Biochemist: What surface does the binder cover on our target, a MarR family winged helix-turn-helix transcriptional regulator from Veillonella?

The target sequence is MSNYIKQWLSLRDKEREISAALEEALRGVSHGISVNEFYALYFLHKSESEELRISDLSQKIGLSLSATSRLLSRFETNCHVIERIACADDKRGIEVRLTQVGQDVLEEALKKVNEVLANYEADLL

The starting 86-residue minibinder is MSLFKKFIKLAREFFDAAEKEDKFDKDDMEEVKSMLDRLERYINGESDIDREEAFDLMIEAAWFISFYRDEDAVALFEIIEAIKKQ

Predicted structure:
Amino acid sequence: MSNYIKQWLSLRDKEREISAALEEALRGVSHGISVNEFYALYFLHKSESEELRISDLSQKIGLSLSATSRLLSRFETNCHVIERIACADDKRGIEVRLTQVGQDVLEEALKKVNEVLANYEADLL
Amino acid sequence: MSLFKKFIKLAREFFDAAEKEDKFDKDDMEEVKSMLDRLERYINGESDIDREEAFDLMIEAAWFISFYRDEDAVALFEIIEAIKKQ
């Protein structure tokens, strides 16, 4: 009998272990950011012009609309790491852009994330 | 009409419009309804949250509505910005 479910559960457990280590390391960044907040900053940084529509951000992180909404609200009320983009000539939806403060937070976070992930190199290959 | 009341009136209109649309998540829509109900209790003096908490709740509701009616949410954020300037 195939053991694909056991292999899947092992992968899931490893992902959860690594994510927990990332959450702990990220508590020391700025006023503390979550792993999902780190992913949001990272995906903004990797996007063209460091801008994304909020629906695209939700999909890239893999969060529900409600969880993405709470994340964006915390970004706005706390460290000003994102800014809302007004689309000058049309009534398109809302996009967000990474600010300079957000870039600085991401740089700090990347150092901590890379230190943690180096401990899991064999699992990432 | 105060800016808080303007926000709540407009947000309720957008919520009602979004509720008529197919393909919304009922749990999400119940969450927005709860936020608006709490804000209405706040402006009626029937709530235990303070102004800062009510304002944070307005911001959360605006972000939530933006996923369903993004053009309409721009209007909500304009009111939020006006409140910040008071």

Structural biologist: It covers a helical face, including target Ile54, Leu65, Ser69, Arg70 and Glu76, plus nearby strands and a loop carrying Arg84 and Ile94. The binder mainly uses its third and fourth helices. All structures and binding effects here are computed, and would need experiments to confirm them.

Biochemist: Each round edits the best design so far. What happens to binding when the binder carries D28P and E81R?

Structural biologist: It probably deteriorates sharply, with no reliable binding mode. Binder Asp28 only grazes the target, but proline may disrupt its helix. Binder Glu81 forms a salt bridge with target Arg84, which arginine would likely repel. Either edit could be responsible.

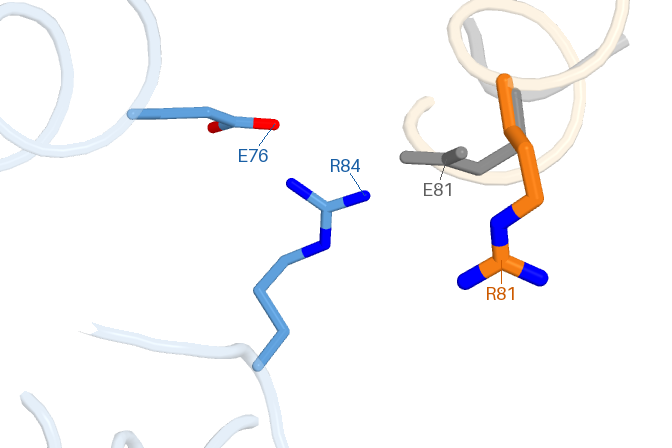
E81R overlaid on the earlier pose near target Glu76 and Arg84, with the old side chain gray, the new one orange and target residues blue. Each close-up shows one of several predicted models, with close polar atoms joined by dashes; the text follows the consensus of the predictions, so the two can differ.

Biochemist: Is F67V with F77Q better, worse or a tie?

Structural biologist: Worse, by prediction, and its placement is uncertain. Binder Phe67 lies against target Ile54, Leu65, Thr68 and Ser69, while binder Phe77 covers target Arg84 and Ile94. Losing both rings presumably removes useful nonpolar contact.

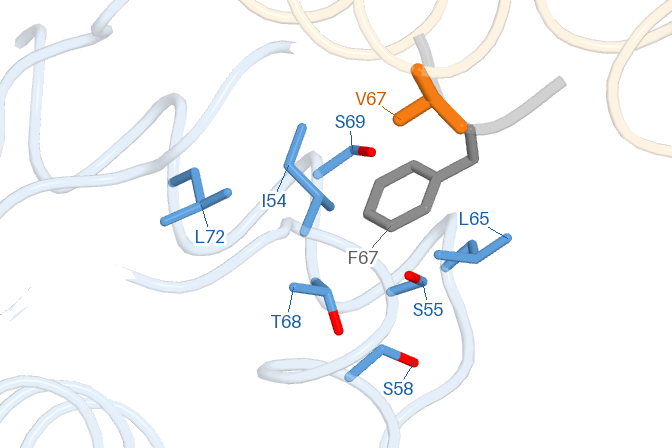
F67V beside target Ile54, Leu65, Thr68 and Ser69.

Biochemist: Could D56E cost the binder some grip?

Structural biologist: No, the predicted grip stays about as before. Binder Asp56 skims target Ser73 and Thr77; glutamate adds a backbone hydrogen bond with that serine. Binder Glu31 loses its salt bridge to target Arg70, so gains and losses may cancel. Asp56 stays.

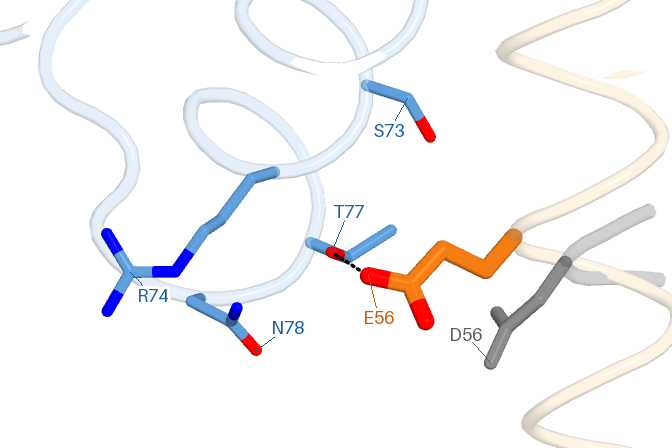
D56E near target Ser73 and Thr77.

Biochemist: How does F67K affect binding strength?

Structural biologist: Predicted strength decreases, and the complex becomes uncertain. This edit isolates binder Phe67, suggesting that charged lysine is a poor substitute for a ring against greasy target Ile54 and Leu65.

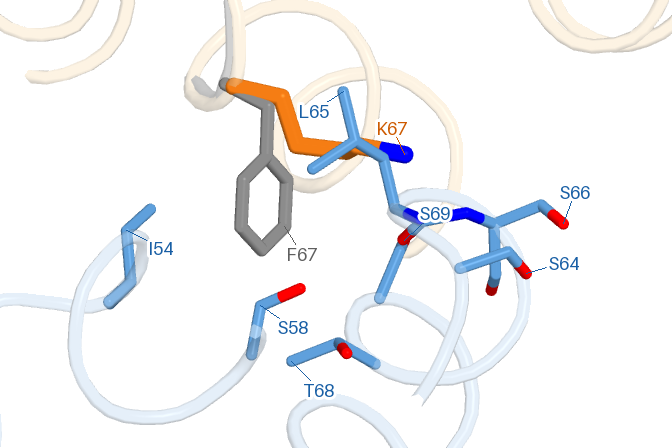
F67K overlaid on the earlier pose near target Ile54 and Leu65.

Biochemist: With E71W, would you expect a stronger or weaker binder?

Structural biologist: Neither; it is predicted to be comparable. Tryptophan rests against target Arg92 just as binder Glu71 does, and binder Asp70 gains a salt bridge with target Arg53. This loop contact seems indifferent to the added bulk, and the edit is not kept.

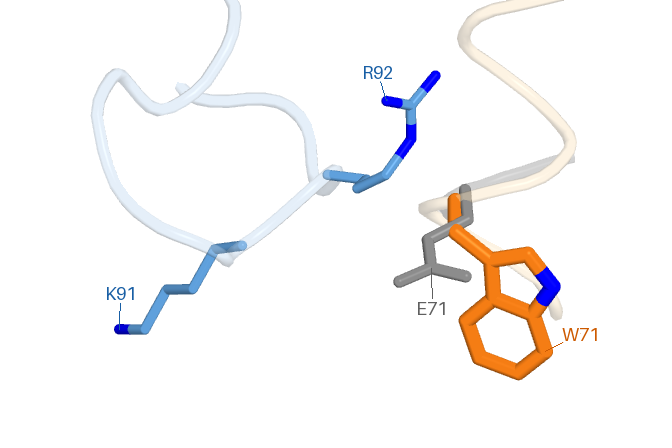
E71W beside target Lys91 and Arg92.

Biochemist: What happens with W63K and E71D?

Structural biologist: Binding probably deteriorates badly, and no dependable arrangement emerges. Binder Trp63 contacts target Ile54, Leu72, Arg84 and Val96, among others, and hydrogen-bonds to Glu76. Lysine probably cannot fill that space, though shortening binder Glu71 beside target Arg92 may also contribute.

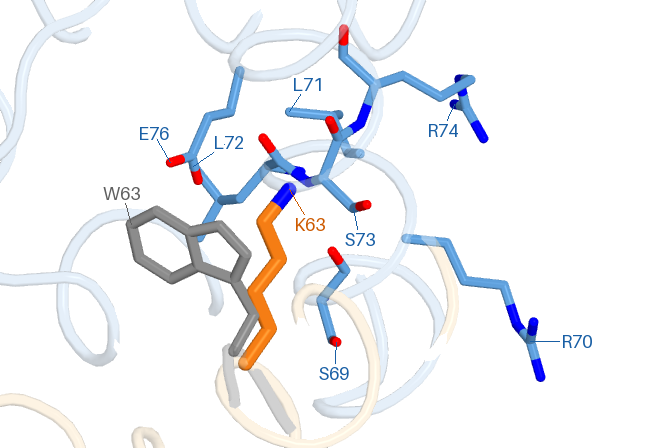
W63K overlaid on the earlier pose near target Leu72, Ser73 and Glu76.

Biochemist: How would you tag F64L with D70E?

Structural biologist: Better, as modelled, so both edits carry forward. Binder Phe64 sits against target Ser66 and Ser69; leucine instead meets Ser66 and Leu65, a natural nonpolar partner. Binder Glu70 keeps the aspartate's contact with target Gly93 and adds a salt bridge to target Arg53. Neither edit can be credited alone.

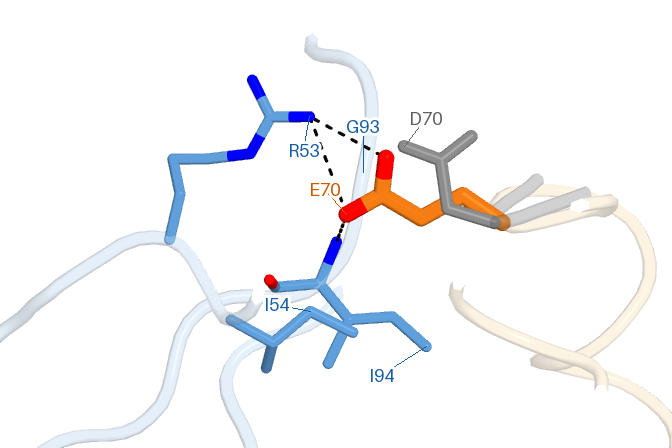
D70E near target Arg53 and Gly93.

Biochemist: Could E31N loosen the binder's hold?

Structural biologist: Yes, the predicted hold loosens greatly, leaving no trustworthy placement. Binder Glu31, on the second helix, hydrogen-bonds to target Ser66 and pairs with target Arg70. Shorter, neutral asparagine cannot form that salt bridge, which may explain the drop.

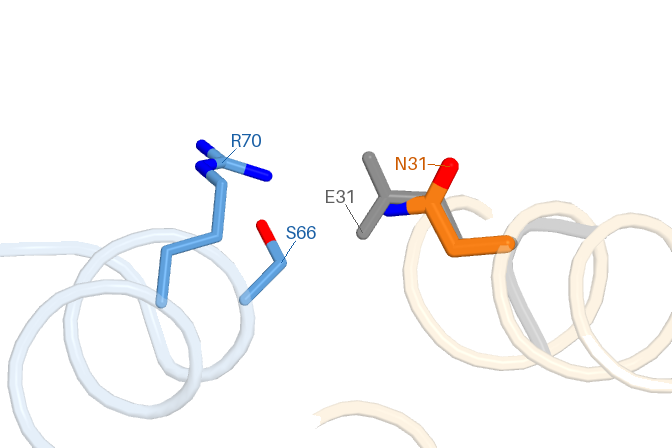
E31N overlaid on the earlier pose near target Ser66 and Arg70.

Biochemist: What is the impact of W63Y?

Structural biologist: Predicted binding strength increases greatly, making this the best design so far. Tyrosine keeps the tryptophan's contacts with target Ile54, Ser69, Leu72, Ser73 and Arg84 and still hydrogen-bonds to Glu76, while giving up Ile94 and Val96. The smaller ring may let the helix seat better, since binder Asp56 gains a hydrogen bond to target Thr77.

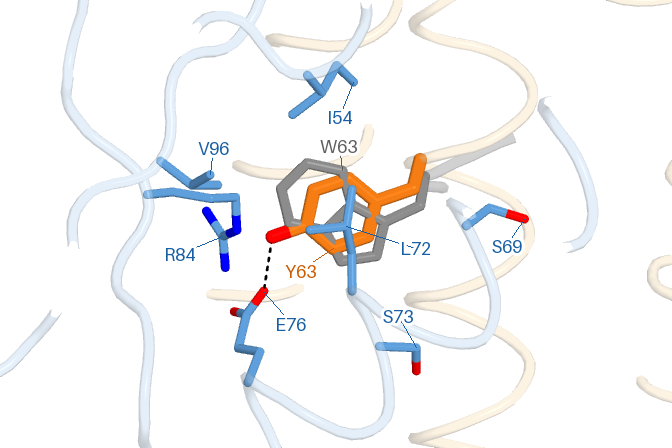
W63Y among target Ile54, Leu72, Glu76 and Arg84.

Biochemist: Would I59V with V74L make a stronger or weaker binder?

Structural biologist: Stronger, the predictions say, and both edits are kept. Binder Val59 touches target Ser73 and Thr77 as isoleucine does, and binder position 74 has no lasting target contact before or after. Binder Phe55 newly meets target Thr77, but the contacts do not clearly explain the gain.

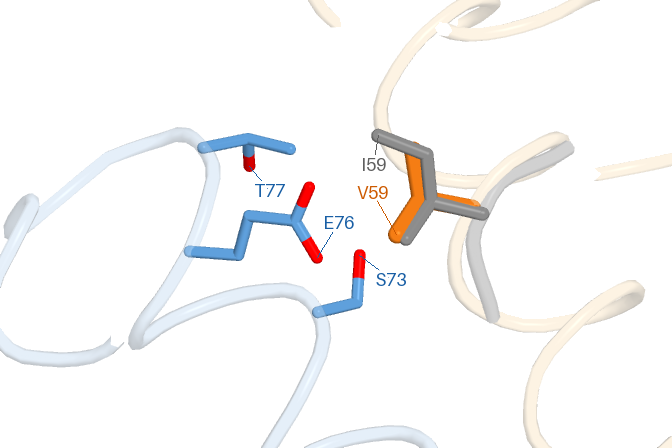
I59V beside target Ser73 and Thr77.

Biochemist: What becomes of binding with E60Q and E70M?

Structural biologist: It probably falls a long way, and the docking is unclear. Binder Glu60 forms a salt bridge with target Arg70, while binder Glu70 touches target Gly93. Both edits remove negative charge facing an arginine-rich surface, a plausible but shared cause.

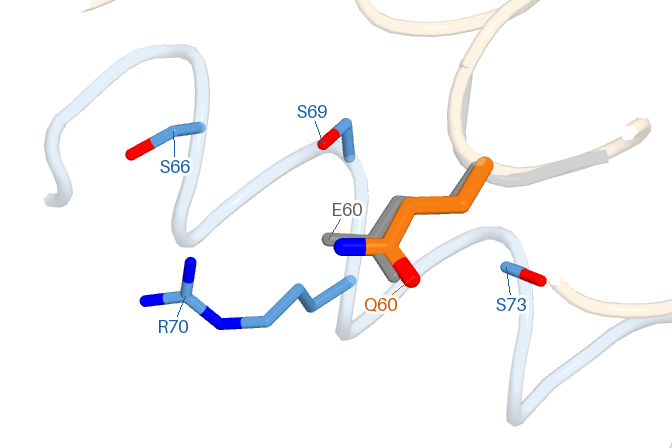
E60Q near target Ser69 and Arg70.

Biochemist: Better, worse or a tie for L64M with F67T?

Structural biologist: Far worse, by prediction. Binder Met64 touches target Ser66 and Ser69 but loses leucine's contact with Leu65. Binder Thr67 retains target Ile54 and Leu65 but misses Ser55 and Thr68, which phenylalanine reaches. Binder Asp56 also loses its hydrogen bonds. Thinner coverage of the nonpolar patch may be the problem.

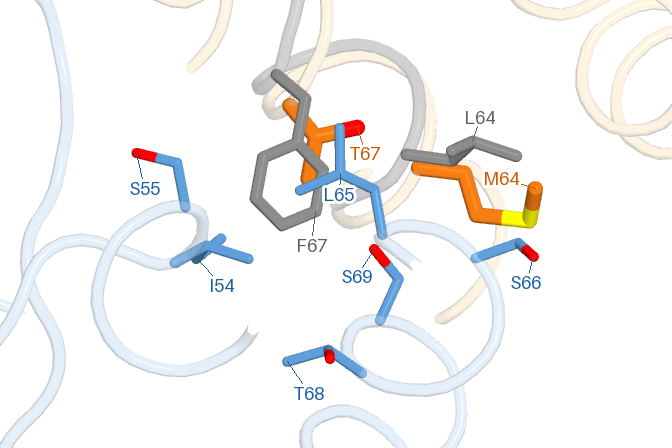
F67T and L64M near target Ile54, Leu65, Ser66 and Thr68.

Biochemist: Could E60H with Y63Q cost any grip?

Structural biologist: Yes, the modelled grip loosens severely, with no credible fit. Histidine gives up binder Glu60's charge pairing with target Arg70. Glutamine can hydrogen-bond, but lacks binder Tyr63's broad ring against target Ile54 and Leu72. Both losses could matter.

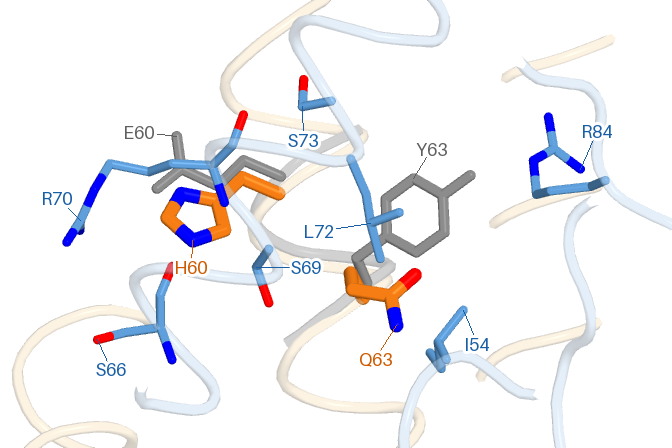
Y63Q and E60H overlaid on the earlier pose near target Ile54, Arg70 and Leu72.

Biochemist: What does I80Y do to binding strength?

Structural biologist: Predicted strength is essentially unaffected. Binder Ile80 brushes target Arg84, and tyrosine adds only glancing contact with target Glu76 and Thr77, while binder Lys84 loses its salt bridge to that glutamate. The ring seems too peripheral to help, so Ile80 remains.

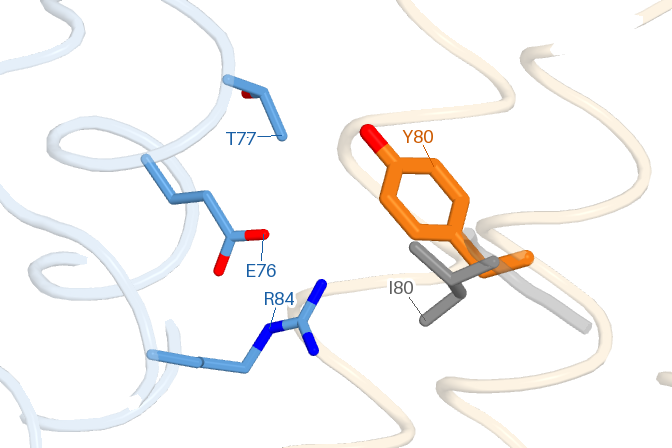
I80Y near target Glu76, Thr77 and Arg84.

Biochemist: Stronger or weaker with L64E and E70D?

Structural biologist: Weaker, as computed. Binder Glu64 gains a hydrogen bond to target Ser66 but loses contact with Leu65. Binder Asp70 still touches target Gly93 and adds a hydrogen bond to its backbone. The new bonds apparently do not repay the lost nonpolar contact, though the edits are not separated.

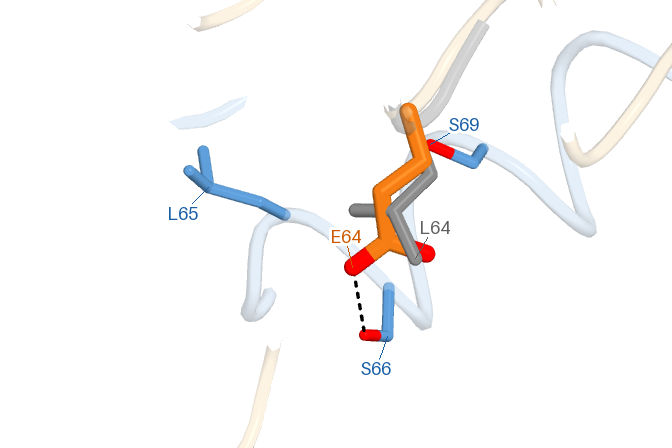
L64E beside target Leu65, Ser66 and Ser69.

Biochemist: What happens when the binder carries E70L and F77G?

Structural biologist: Binding probably deteriorates steeply, and the binder's position is in doubt. Leucine removes binder Glu70's charge beside target Gly93. Glycine strips away binder Phe77's ring from target Arg84 and Ile94, and may also destabilize the fourth helix.

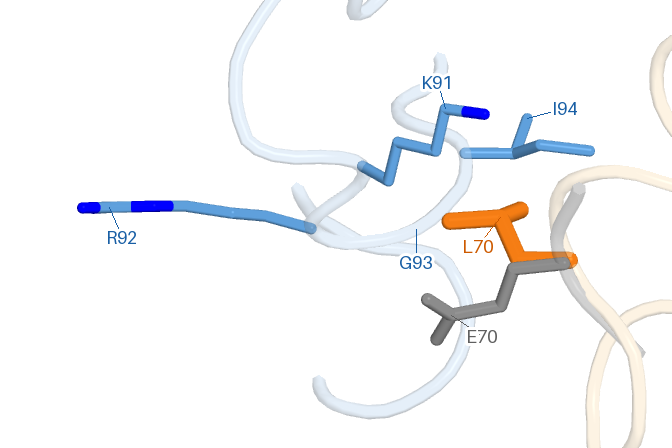
E70L overlaid on the earlier pose near target Arg92, Gly93 and Ile94.

Biochemist: How would you tag D28N with V59A?

Structural biologist: Far worse in the prediction, and the binder sits differently. Binder position 28 moves from grazing target Leu65 and Ser66 to hydrogen-bonding with Arg84. Binder position 59 leaves target Ser73 and Thr77 for Leu65. Alanine may be too small to hold the original seat, but either edit could drive the shift.

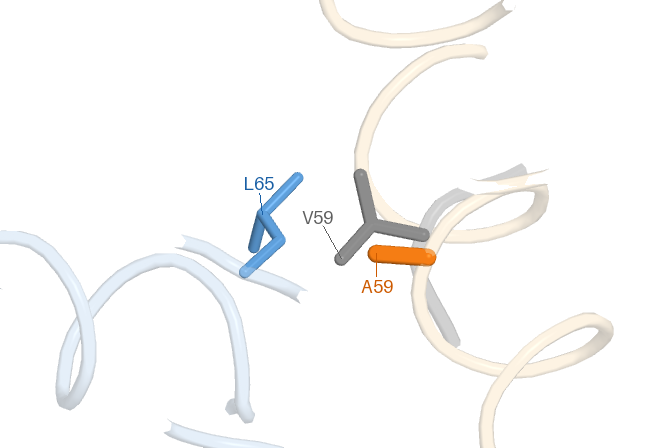
V59A near target Leu65, with the old binder overlaid on the new pose.

Biochemist: Which design is best overall?

Structural biologist: The one from round ten, carrying I59V, W63Y, F64L, D70E and V74L. It is predicted to bind far better than the start, with a confidently modelled interface.

Its sequence is MSLFKKFIKLAREFFDAAEKEDKFDKDDMEEVKSMLDRLERYINGESDIDREEAFDLMVEAAYLISFYREEDALALFEIIEAIKKQ

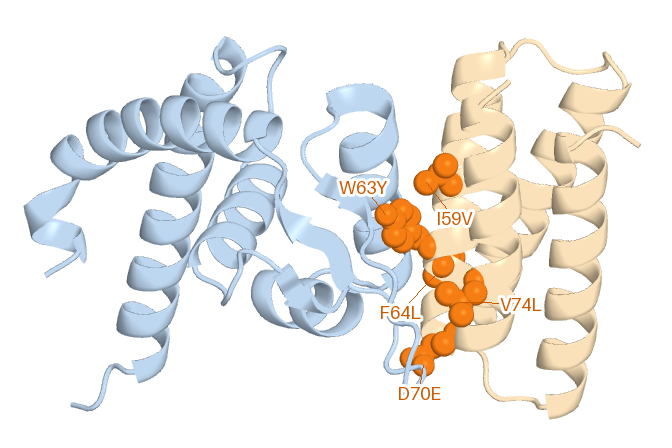
The final complex, with the target pale blue, the binder pale orange and side chains that differ from the start as orange spheres.

Biochemist: So what does this target want from a binder?

Structural biologist: The predictions favor an aromatic center on the binder's third helix: Tyr63, lying against target Ile54 and Leu72 and hydrogen-bonding to Glu76, and Phe67 over target Ile54 and Leu65. They also favor keeping binder Glu31, although it has no steady contact in the final model.

Paired edits give softer support for binder Leu64 beside target Leu65, Val59 against target Ser73 and Thr77, and Phe77 over target Arg84 and Ile94. The same goes for acidic side chains: binder Glu60 facing target Arg70, Glu81 facing target Arg84, and Glu70 by target Gly93.

They argue against small or charged replacements for the central rings, and against neutralizing or reversing those acids. Extra bulk at binder positions 71 and 80 brings no predicted gain.